# Side-chain swaps in a minibinder against an actinomycete DDE superfamily endonuclease

This site on a DDE superfamily endonuclease from Actinomycetes poses a problem of mixed chemistry. Nonpolar side chains from strands and a helix lie among charged residues and polar loops, and any polar group that a binder covers needs a partner to replace the water it loses.

Target sequence: MHEAVELLAARAPKLRAVLRKPKREGMAYVIIDGTLIPTDRIAEDRPFYSGKHRLHWMNLQVIASPDGTILWVSGEVPGSTHDTAAARIWQILTAPRDAGLIALSDKGYHGYDETGQHVITPYKGRNKPESQKDANRAHARLRGPGGRANAQLKSWRILRKLRCCPRRAGQLAKAIHVLQDHEITAAG

Starting binder sequence: MKLPSLEEYEKAFNKHMDKIKKSSGSNKKARKRKKEIIKDMKIILKHFLKKYKKYEKKLKKKKKQ

The predicted pose of the binder on its target:
Amino acid sequence: MHEAVELLAARAPKLRAVLRKPKREGMAYVIIDGTLIPTDRIAEDRPFYSGKHRLHWMNLQVIASPDGTILWVSGEVPGSTHDTAAARIWQILTAPRDAGLIALSDKGYHGYDETGQHVITPYKGRNKPESQKDANRAHARLRGPGGRANAQLKSWRILRKLRCCPRRAGQLAKAIHVLQDHEITAAG
Amino acid sequence: MKLPSLEEYEKAFNKHMDKIKKSSGSNKKARKRKKEIIKDMKIILKHFLKKYKKYEKKLKKKKKQ
Repeated sequence: MHEAVELLAARAPKLRAVLRKPKREGMAYVIIDGTLIPTDRIAEDRPFYSGKHRLHWMNLQVIASPDGTILWVSGEVPGSTHDTAAARIWQILTAPRDAGLIALSDKGYHGYDETGQHVITPYKGRNKPESQKDANRAHARLRGPGGRANAQLKSWRILRKLRCCPRRAGQLAKAIHVLQDHEITAAG
Repeated sequence: MKLPSLEEYEKAFNKHMDKIKKSSGSNKKARKRKKEIIKDMKIILKHFLKKYKKYEKKLKKKKKQ
């Protein structure tokens, strides 16, 4: 199990390399989203603890295509890590810009520094004018398939019930991505 | 890393949208989806440029201080 996961994870595409093909093919946009993976490993899990759910969690960042296909998954960070901070750790806000791709994210990525100005977020607040509500509806329609990508990643039983060290969650997610990508290619 | 100007963003967005329009739809369903994406992308890119313009003004104020 361990050696197979490491081998598959090593085959996972690297962030900047994975974005060359979408750019070349003229992909309309990419979706950036964070997801939380629960873990039961308490002794090594202290930085991953989330008091809200009384469980230890890991944060993974995912980049998906407009149809919901996973393009890239990050390594793990503690579940208490805010999405903007996790995005900075993995440099996922600058890589789409450098590739010349448009990226969409949820409002949780709002308010970051100048390096995130290329990532399009919805308007925040209450009592928004109709033009801003319309923009948010358009944004939500475009991001809808991103939920499918997260659901597909989480559907793997081994990831849903982590029994390994939390520090390997990123490797496991990358291995799952490689297997899912291979299965899609073989089916087409 | 130097931030693009508003004009550079607008030019890049127009070029990007032209690429999307030129990609062939293989069937009627694919062409309909492409039209919907183009419509929604135009809306959100217009609003992005509005936000970016405000951000540029904010940076100019900081420099004067």

All complexes described here are models, and the binding outcomes are computed from them rather than measured.

The binder has an N-terminal loop and two helices. Its first helix sets F13 against target I102 and H16 against target A28. Its second presents M41, I44 and F48 to a patch including target I102, I120 and L142, while D40 forms a salt bridge with target R141. Each candidate is made from, and compared with, the best design so far, called the parent sequence. All swaps are in the binder.

## Candidate 1: L3->E/I20->E/I37->L

These swaps are predicted to be tolerated, leaving binding about the same. Binder E20 gives up the contact I20 makes with target A28, L37 only grazes target Y29 and L142, and E3 brushes target R97. New contacts elsewhere, including binder A12 against target A28, may compensate. The starting design remains the parent sequence.

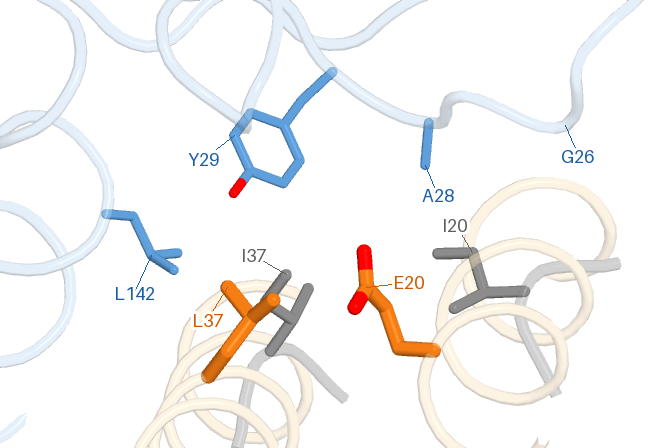
I37->L and I20->E near target A28, Y29 and L142, with old side chains gray, new ones orange and target residues blue. The close-ups each come from a single predicted structure, whose polar contacts are dashed; the text goes by what most predictions agree on, which may be fewer bonds.

## Candidate 2: I37->V/M41->R

Computed binding goes down sharply with this pair of second-helix swaps. Binder M41 lies against target Y29, I102 and L142, whereas R41 gains a hydrogen bond to Y29 but loses I102. The shorter V37 hardly reaches target L142. Placing a charge in a nonpolar patch plausibly costs more than the hydrogen bond returns, although the two swaps are not separated.

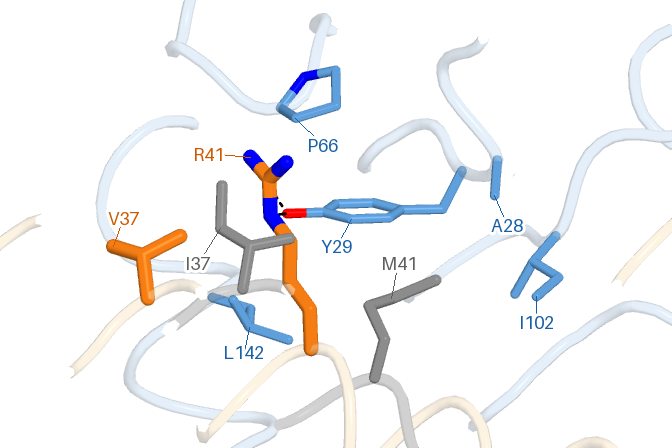
M41->R and I37->V beside target Y29, I102 and L142.

## Candidate 3: L45->I/F48->Y

This candidate probably comes out behind in the prediction. Binder I45 keeps the contact with target I102, and Y48 stays against target I120 while adding a hydrogen bond to the backbone of target D113. These contacts do not explain a loss, and neither swap is kept.

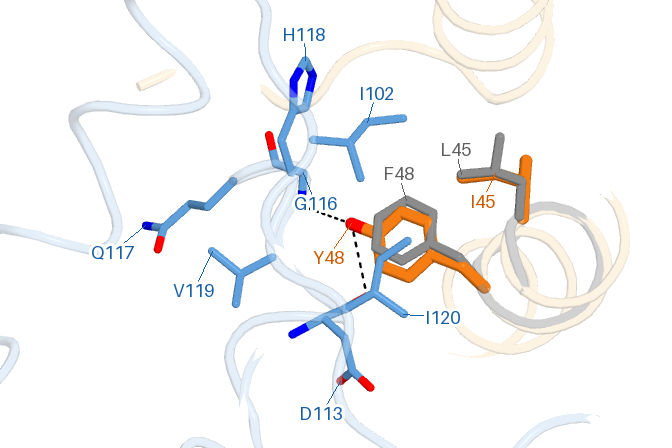
F48->Y and L45->I with target I102, D113 and I120.

## Candidate 4: M41->P/H47->R/Y52->F

The combination is predicted to be severely damaging, and the binder cannot be placed reliably. In the parent sequence, M41 covers nonpolar target residues, H47 hydrogen-bonds to target Y123 and the backbone of target S131, and Y52 has no steady partner. Proline lacks the amide hydrogen a helix relies on and may distort the second helix, though replacing H47 could also matter.

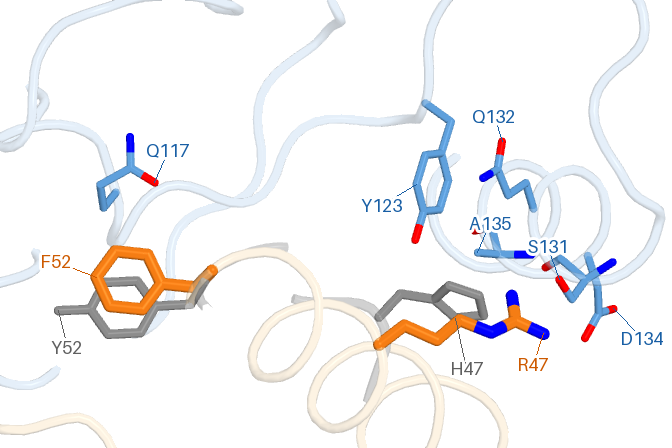
H47->R and Y52->F, laid onto the parent sequence's pose, near target Q117, Y123 and S131.

## Candidate 5: D40->G/L45->A

With both side chains trimmed, the binder is predicted to bind far more weakly. G40 loses the salt bridge to target R141 and only skims target A138 and L142, while A45 no longer reaches target I102. Binder I44 also loses target L142. Thinner packing and the flexibility of glycine within a helix are both likely contributors.

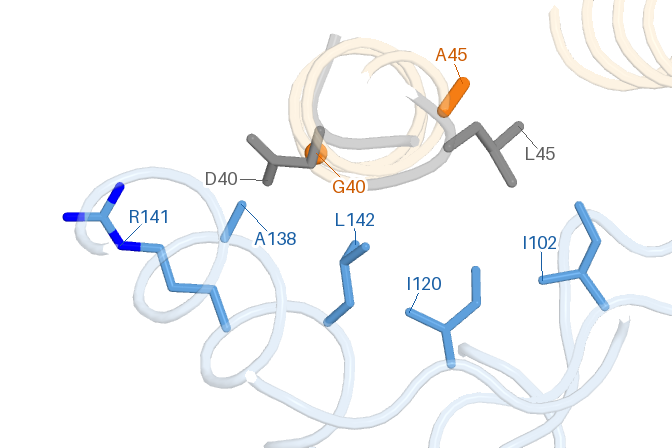
D40->G and L45->A opposite target I102, A138, R141 and L142.

## Candidate 6: H16->D/I43->R/Y55->H

These swaps are predicted to diminish binding greatly, and no dependable pose emerges. Beforehand, binder H16 hydrogen-bonds to the backbone of target A28, I43 rests on target A135 and A138, and Y55 meets target E114 and Q117. The new charges at 16 and 43 would face alanines that cannot neutralize them, which may account for the result.

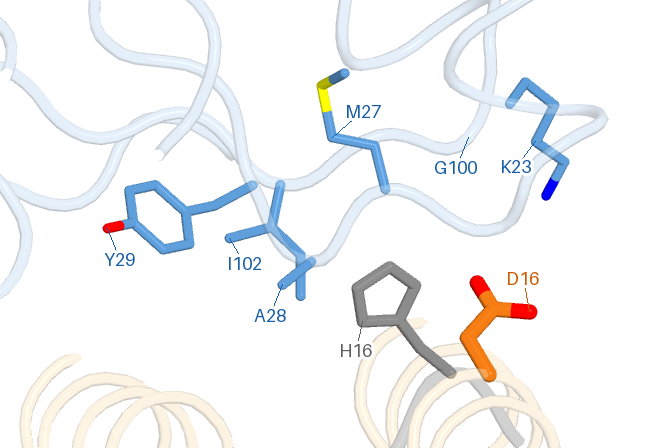
H16->D, superimposed on the parent sequence's pose, near target M27, A28 and Y29.

## Candidate 7: P4->F/D40->S

This candidate is predicted to bind more tightly. In the binder's N-terminal loop, P4 has no steady contact, whereas F4 lies against target A99 and G100. S40 still meets target A138 and L142 and exchanges the salt bridge with target R141 for a hydrogen bond. The pose shifts, bringing binder Y9 onto target G100 and binder I43 onto target D134. The broader coverage may explain the gain, but neither swap is tested alone. Both enter the parent sequence.

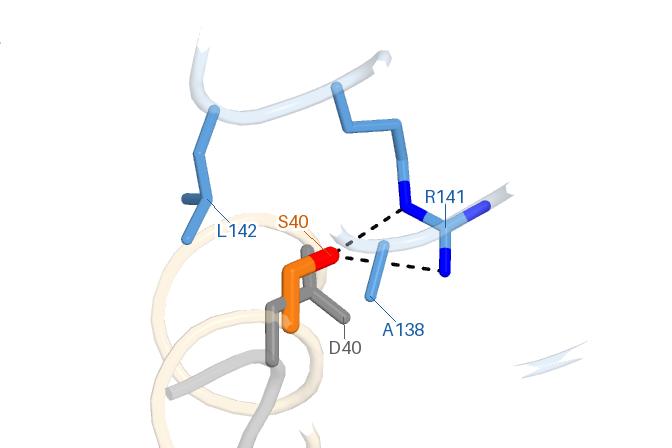
D40->S beside target A138, R141 and L142.

## Candidate 8: F48->P/K51->Y

The pair comes out far behind in the prediction, without a trustworthy pose. In the parent sequence, F48 spans target I102 and I120, while K51 only brushes target V119 and I120. Proline removes the aromatic ring and probably disrupts the second helix; any separate effect of Y51 is unknown.

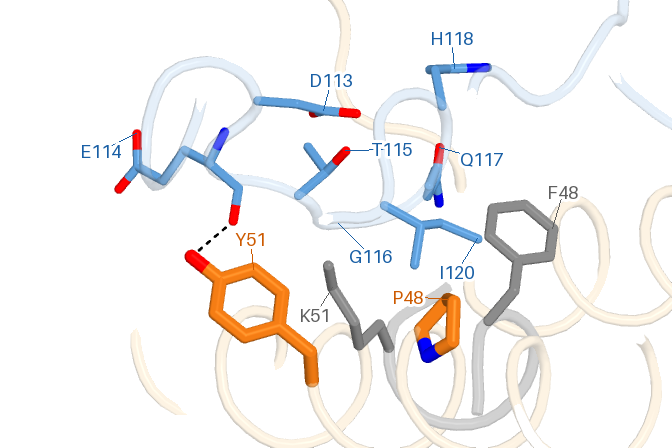
K51->Y and F48->P near target Q117, H118 and I120.

## Candidate 9: F13->I/S40->V

Computed binding drops steeply, and the model finds no convincing placement. The swaps remove the F13 ring that contacts target A28 and I102, along with the S40 hydroxyl that hydrogen-bonds to target R141. Both replacements branch close to the backbone, which may also suit these helical positions poorly.

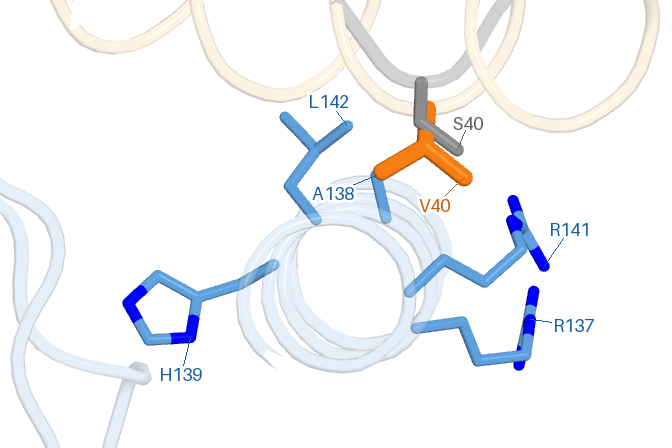
S40->V, laid onto the parent sequence's pose, with target A138, R141 and L142.

## Candidate 10: F4->H/L6->A/K15->R

Together, these swaps are predicted to boost binding. Like phenylalanine, binder H4 rests against target G100, but it also hydrogen-bonds to the backbone of target D98 and G100. Nearby, binder K2 gains packing and a backbone hydrogen bond with target D98. Position 6 has no steady target contact before or after, and R15 loses the contact K15 makes with target G26.

A ring able to pair with exposed backbone is the most plausible source of the gain, although H4 is not isolated. All three swaps are carried into the parent sequence.

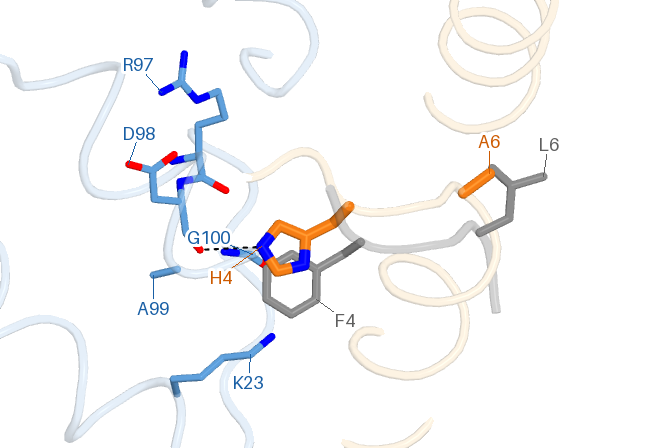
F4->H and L6->A near target D98, A99 and G100.

## Candidate 11: L3->P/K19->L/S40->D

This set is predicted to be highly damaging. The pose shifts, and none of the new residues holds a steady contact. Position 19 leaves target E25 and G26, position 40 leaves target A138, R141 and L142, and binder M1 and K2 release target R97 and D98. Proline may restrict the loop, and leucine removes a positive charge near target E25, but the shift obscures individual effects.

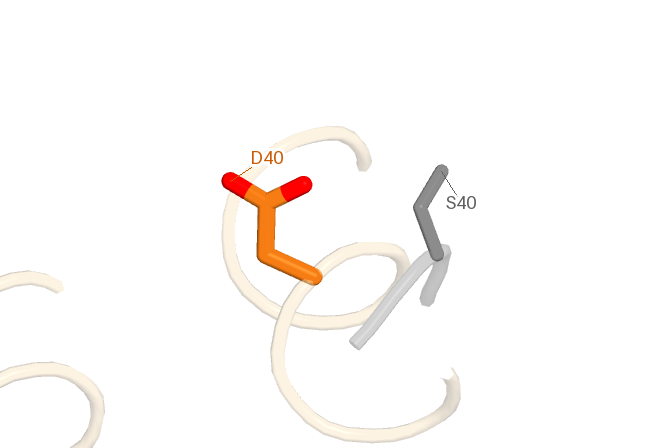
S40->D, with the previous binder laid onto the new pose.

## Candidate 12: E36->Q/S40->D

Computed binding is essentially unchanged. Binder D40 restores the salt bridge with target R141 while keeping target A138 and L142, and Q36 lies more fully against R141 than E36 does. Serine and aspartate thus both appear acceptable at 40. This suggests that the loss in candidate 11 stems from its other swaps, and that the gain in candidate 7 owes more to position 4. The parent sequence keeps E36 and S40.

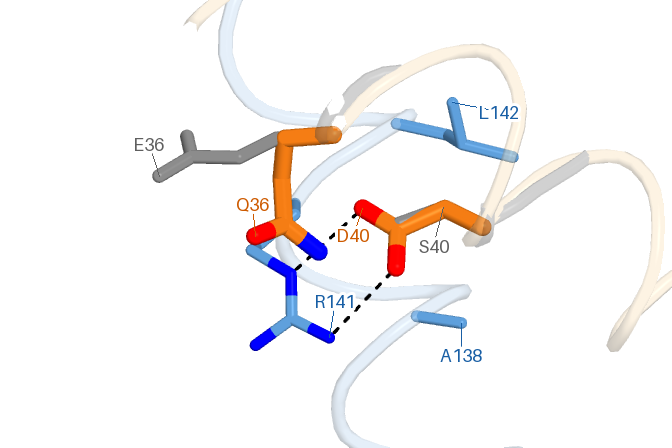
S40->D and E36->Q alongside target A138, R141 and L142.

## Candidate 13: L3->P/H4->F/Y52->V

The resulting binder is predicted to bind more weakly. F4 contacts target A99 and G100 but lacks histidine's hydrogen bonds to the target backbone. P3 makes no steady contact, binder K2 loses target D98, and V52 scarcely reaches target Q117, against which Y52 rests. Poorer polar pairing in the N-terminal loop is a reasonable explanation, possibly compounded by the smaller residue at 52.

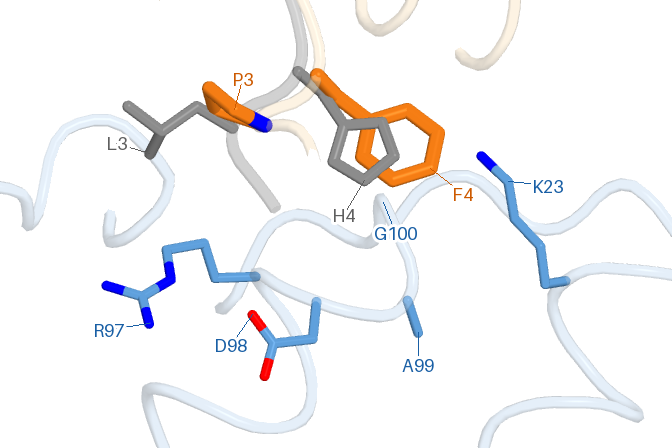
H4->F and L3->P near target R97, D98, A99 and G100.

## Candidate 14: L3->A/Y9->W/I43->G

The prediction puts this candidate far behind and leaves its pose uncertain. In the parent sequence, L3 grazes target R97, Y9 contacts target G100 and I102, and I43 covers target D134, A135 and A138. Glycine would strip away that helix-to-helix packing and might loosen the binder's own helix, while tryptophan demands extra room.

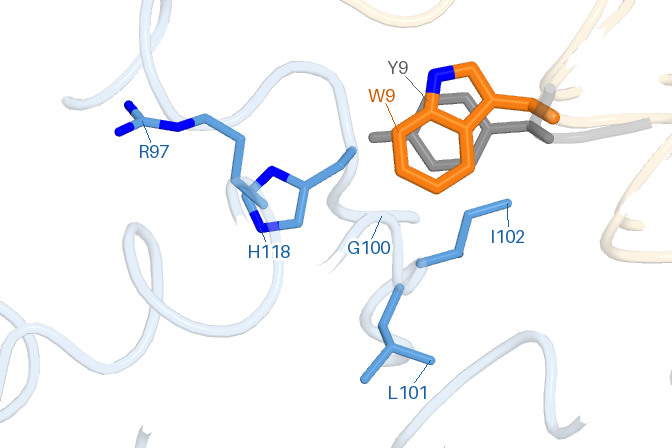
Y9->W, superimposed on the parent sequence's pose, near target G100, L101 and I102.

## Candidate 15: L3->P/F48->L

These two swaps are predicted to diminish binding. L48 reaches the same target residues as F48, I102 and I120, though with a smaller side chain. At the N-terminus, binder M1 loses target R97 and binder K2 loses target D98. Those losses recur in every candidate carrying L3->P, which suggests that proline disfavors the loop's bound shape.

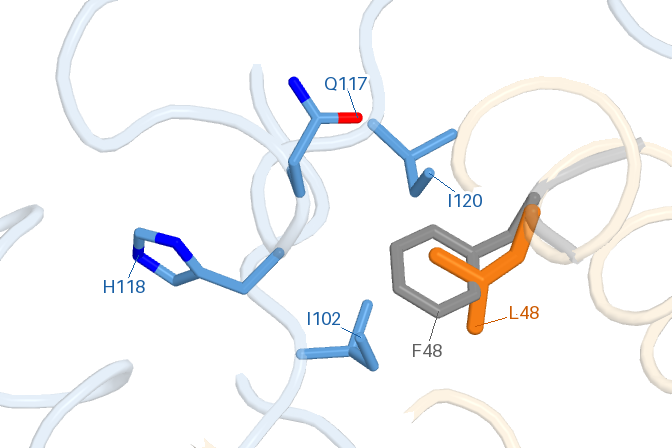
F48->L beside target I102 and I120.

## Candidate 16: H4->Q/Y9->W/Y52->N

Computed binding goes down with this combination. Binder Q4 stays against target G100 without histidine's hydrogen bonds, binder K2 loses target D98, and N52 only skims target Q117. W9 adds target L101 and H118 to the contacts Y9 makes, but this apparently does not offset the losses. Since tryptophan can be accommodated here, it is unlikely to be the sole cause of the larger drop in candidate 14.

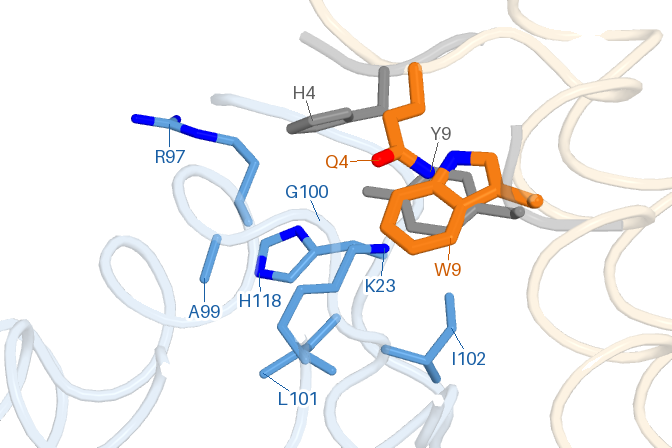
Y9->W and H4->Q with target G100, L101, I102 and H118.

## Candidate 17: Y9->R/I44->H/Y55->V

This candidate is predicted to bind much more weakly. Binder I44 contacts target A138, H139 and L142; H44 hydrogen-bonds to H139 but sets a polar ring among target L104, I120 and L142. R9 trades contact with target G100 for a hydrogen bond to target H118, V55 retains only a light touch on target Q117, and binder K2 and H4 lose their hydrogen bonds to target D98. Burying polar groups and loosening the loop probably outweigh the new bonds.

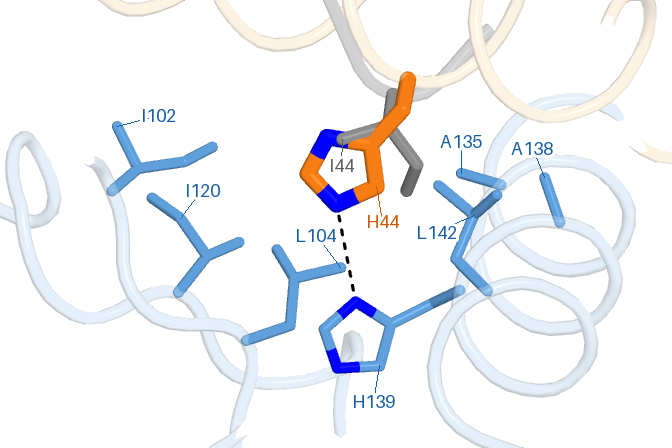
I44->H amid target L104, I120, H139 and L142.

## Candidate 18: K19->Q/I44->G/Y52->D

A large loss of binding is predicted, and no reliable complex is obtained. In the parent sequence, K19 meets target E25 and G26, I44 sits against the target helix bearing L142, and Y52 meets target Q117. Glycine at 44 would leave a gap in the middle of the interface, a likely cost that cannot be separated from those of the other swaps.

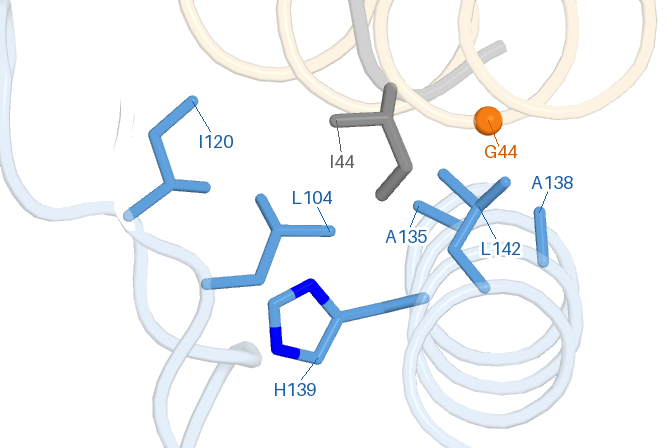
I44->G opposite target A138, H139 and L142.

## The final design: P4->H/L6->A/K15->R/D40->S

The best design overall is candidate 10, which inherits S40 from candidate 7. It is predicted to bind far more tightly than the starting design, and its interface is modeled with confidence.

Final binder sequence: MKLHSAEEYEKAFNRHMDKIKKSSGSNKKARKRKKEIIKSMKIILKHFLKKYKKYEKKLKKKKKQ

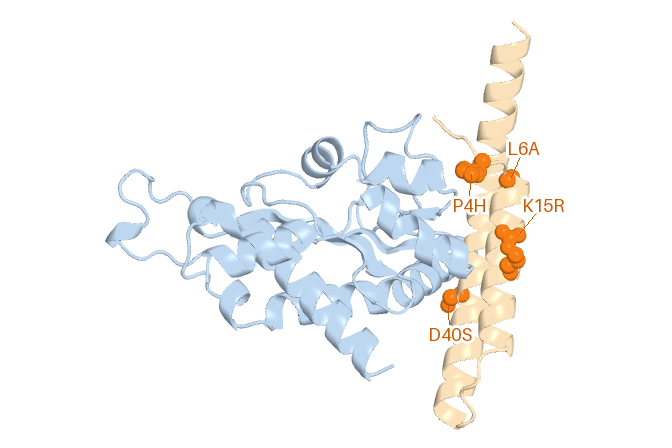
The whole final complex, with the target pale blue, the binder pale orange and side chains that differ from the start as orange spheres.

The predictions favor a nonpolar face on the binder's second helix, with M41 against target Y29 and L142, I43 and I44 around target A138, and F48 across target I102 and I120. The rings of binder Y9, F13 and H16 extend this surface from the first helix. At the margins, the favored residues are polar: serine or aspartate at 40 facing target R141, H47 paired with target Y123, and histidine at 4 bonding to the backbone of target D98 and G100.

The predictions disfavor proline at binder position 3 or within the second helix, glycine at 40, 43 or 44, and charged or polar replacements at 41, 43 or 44, even where they add a hydrogen bond. Because the swaps come in groups, these preferences are inferences. Together they point to keeping the nonpolar center filled and adding hydrogen bonds at its edge.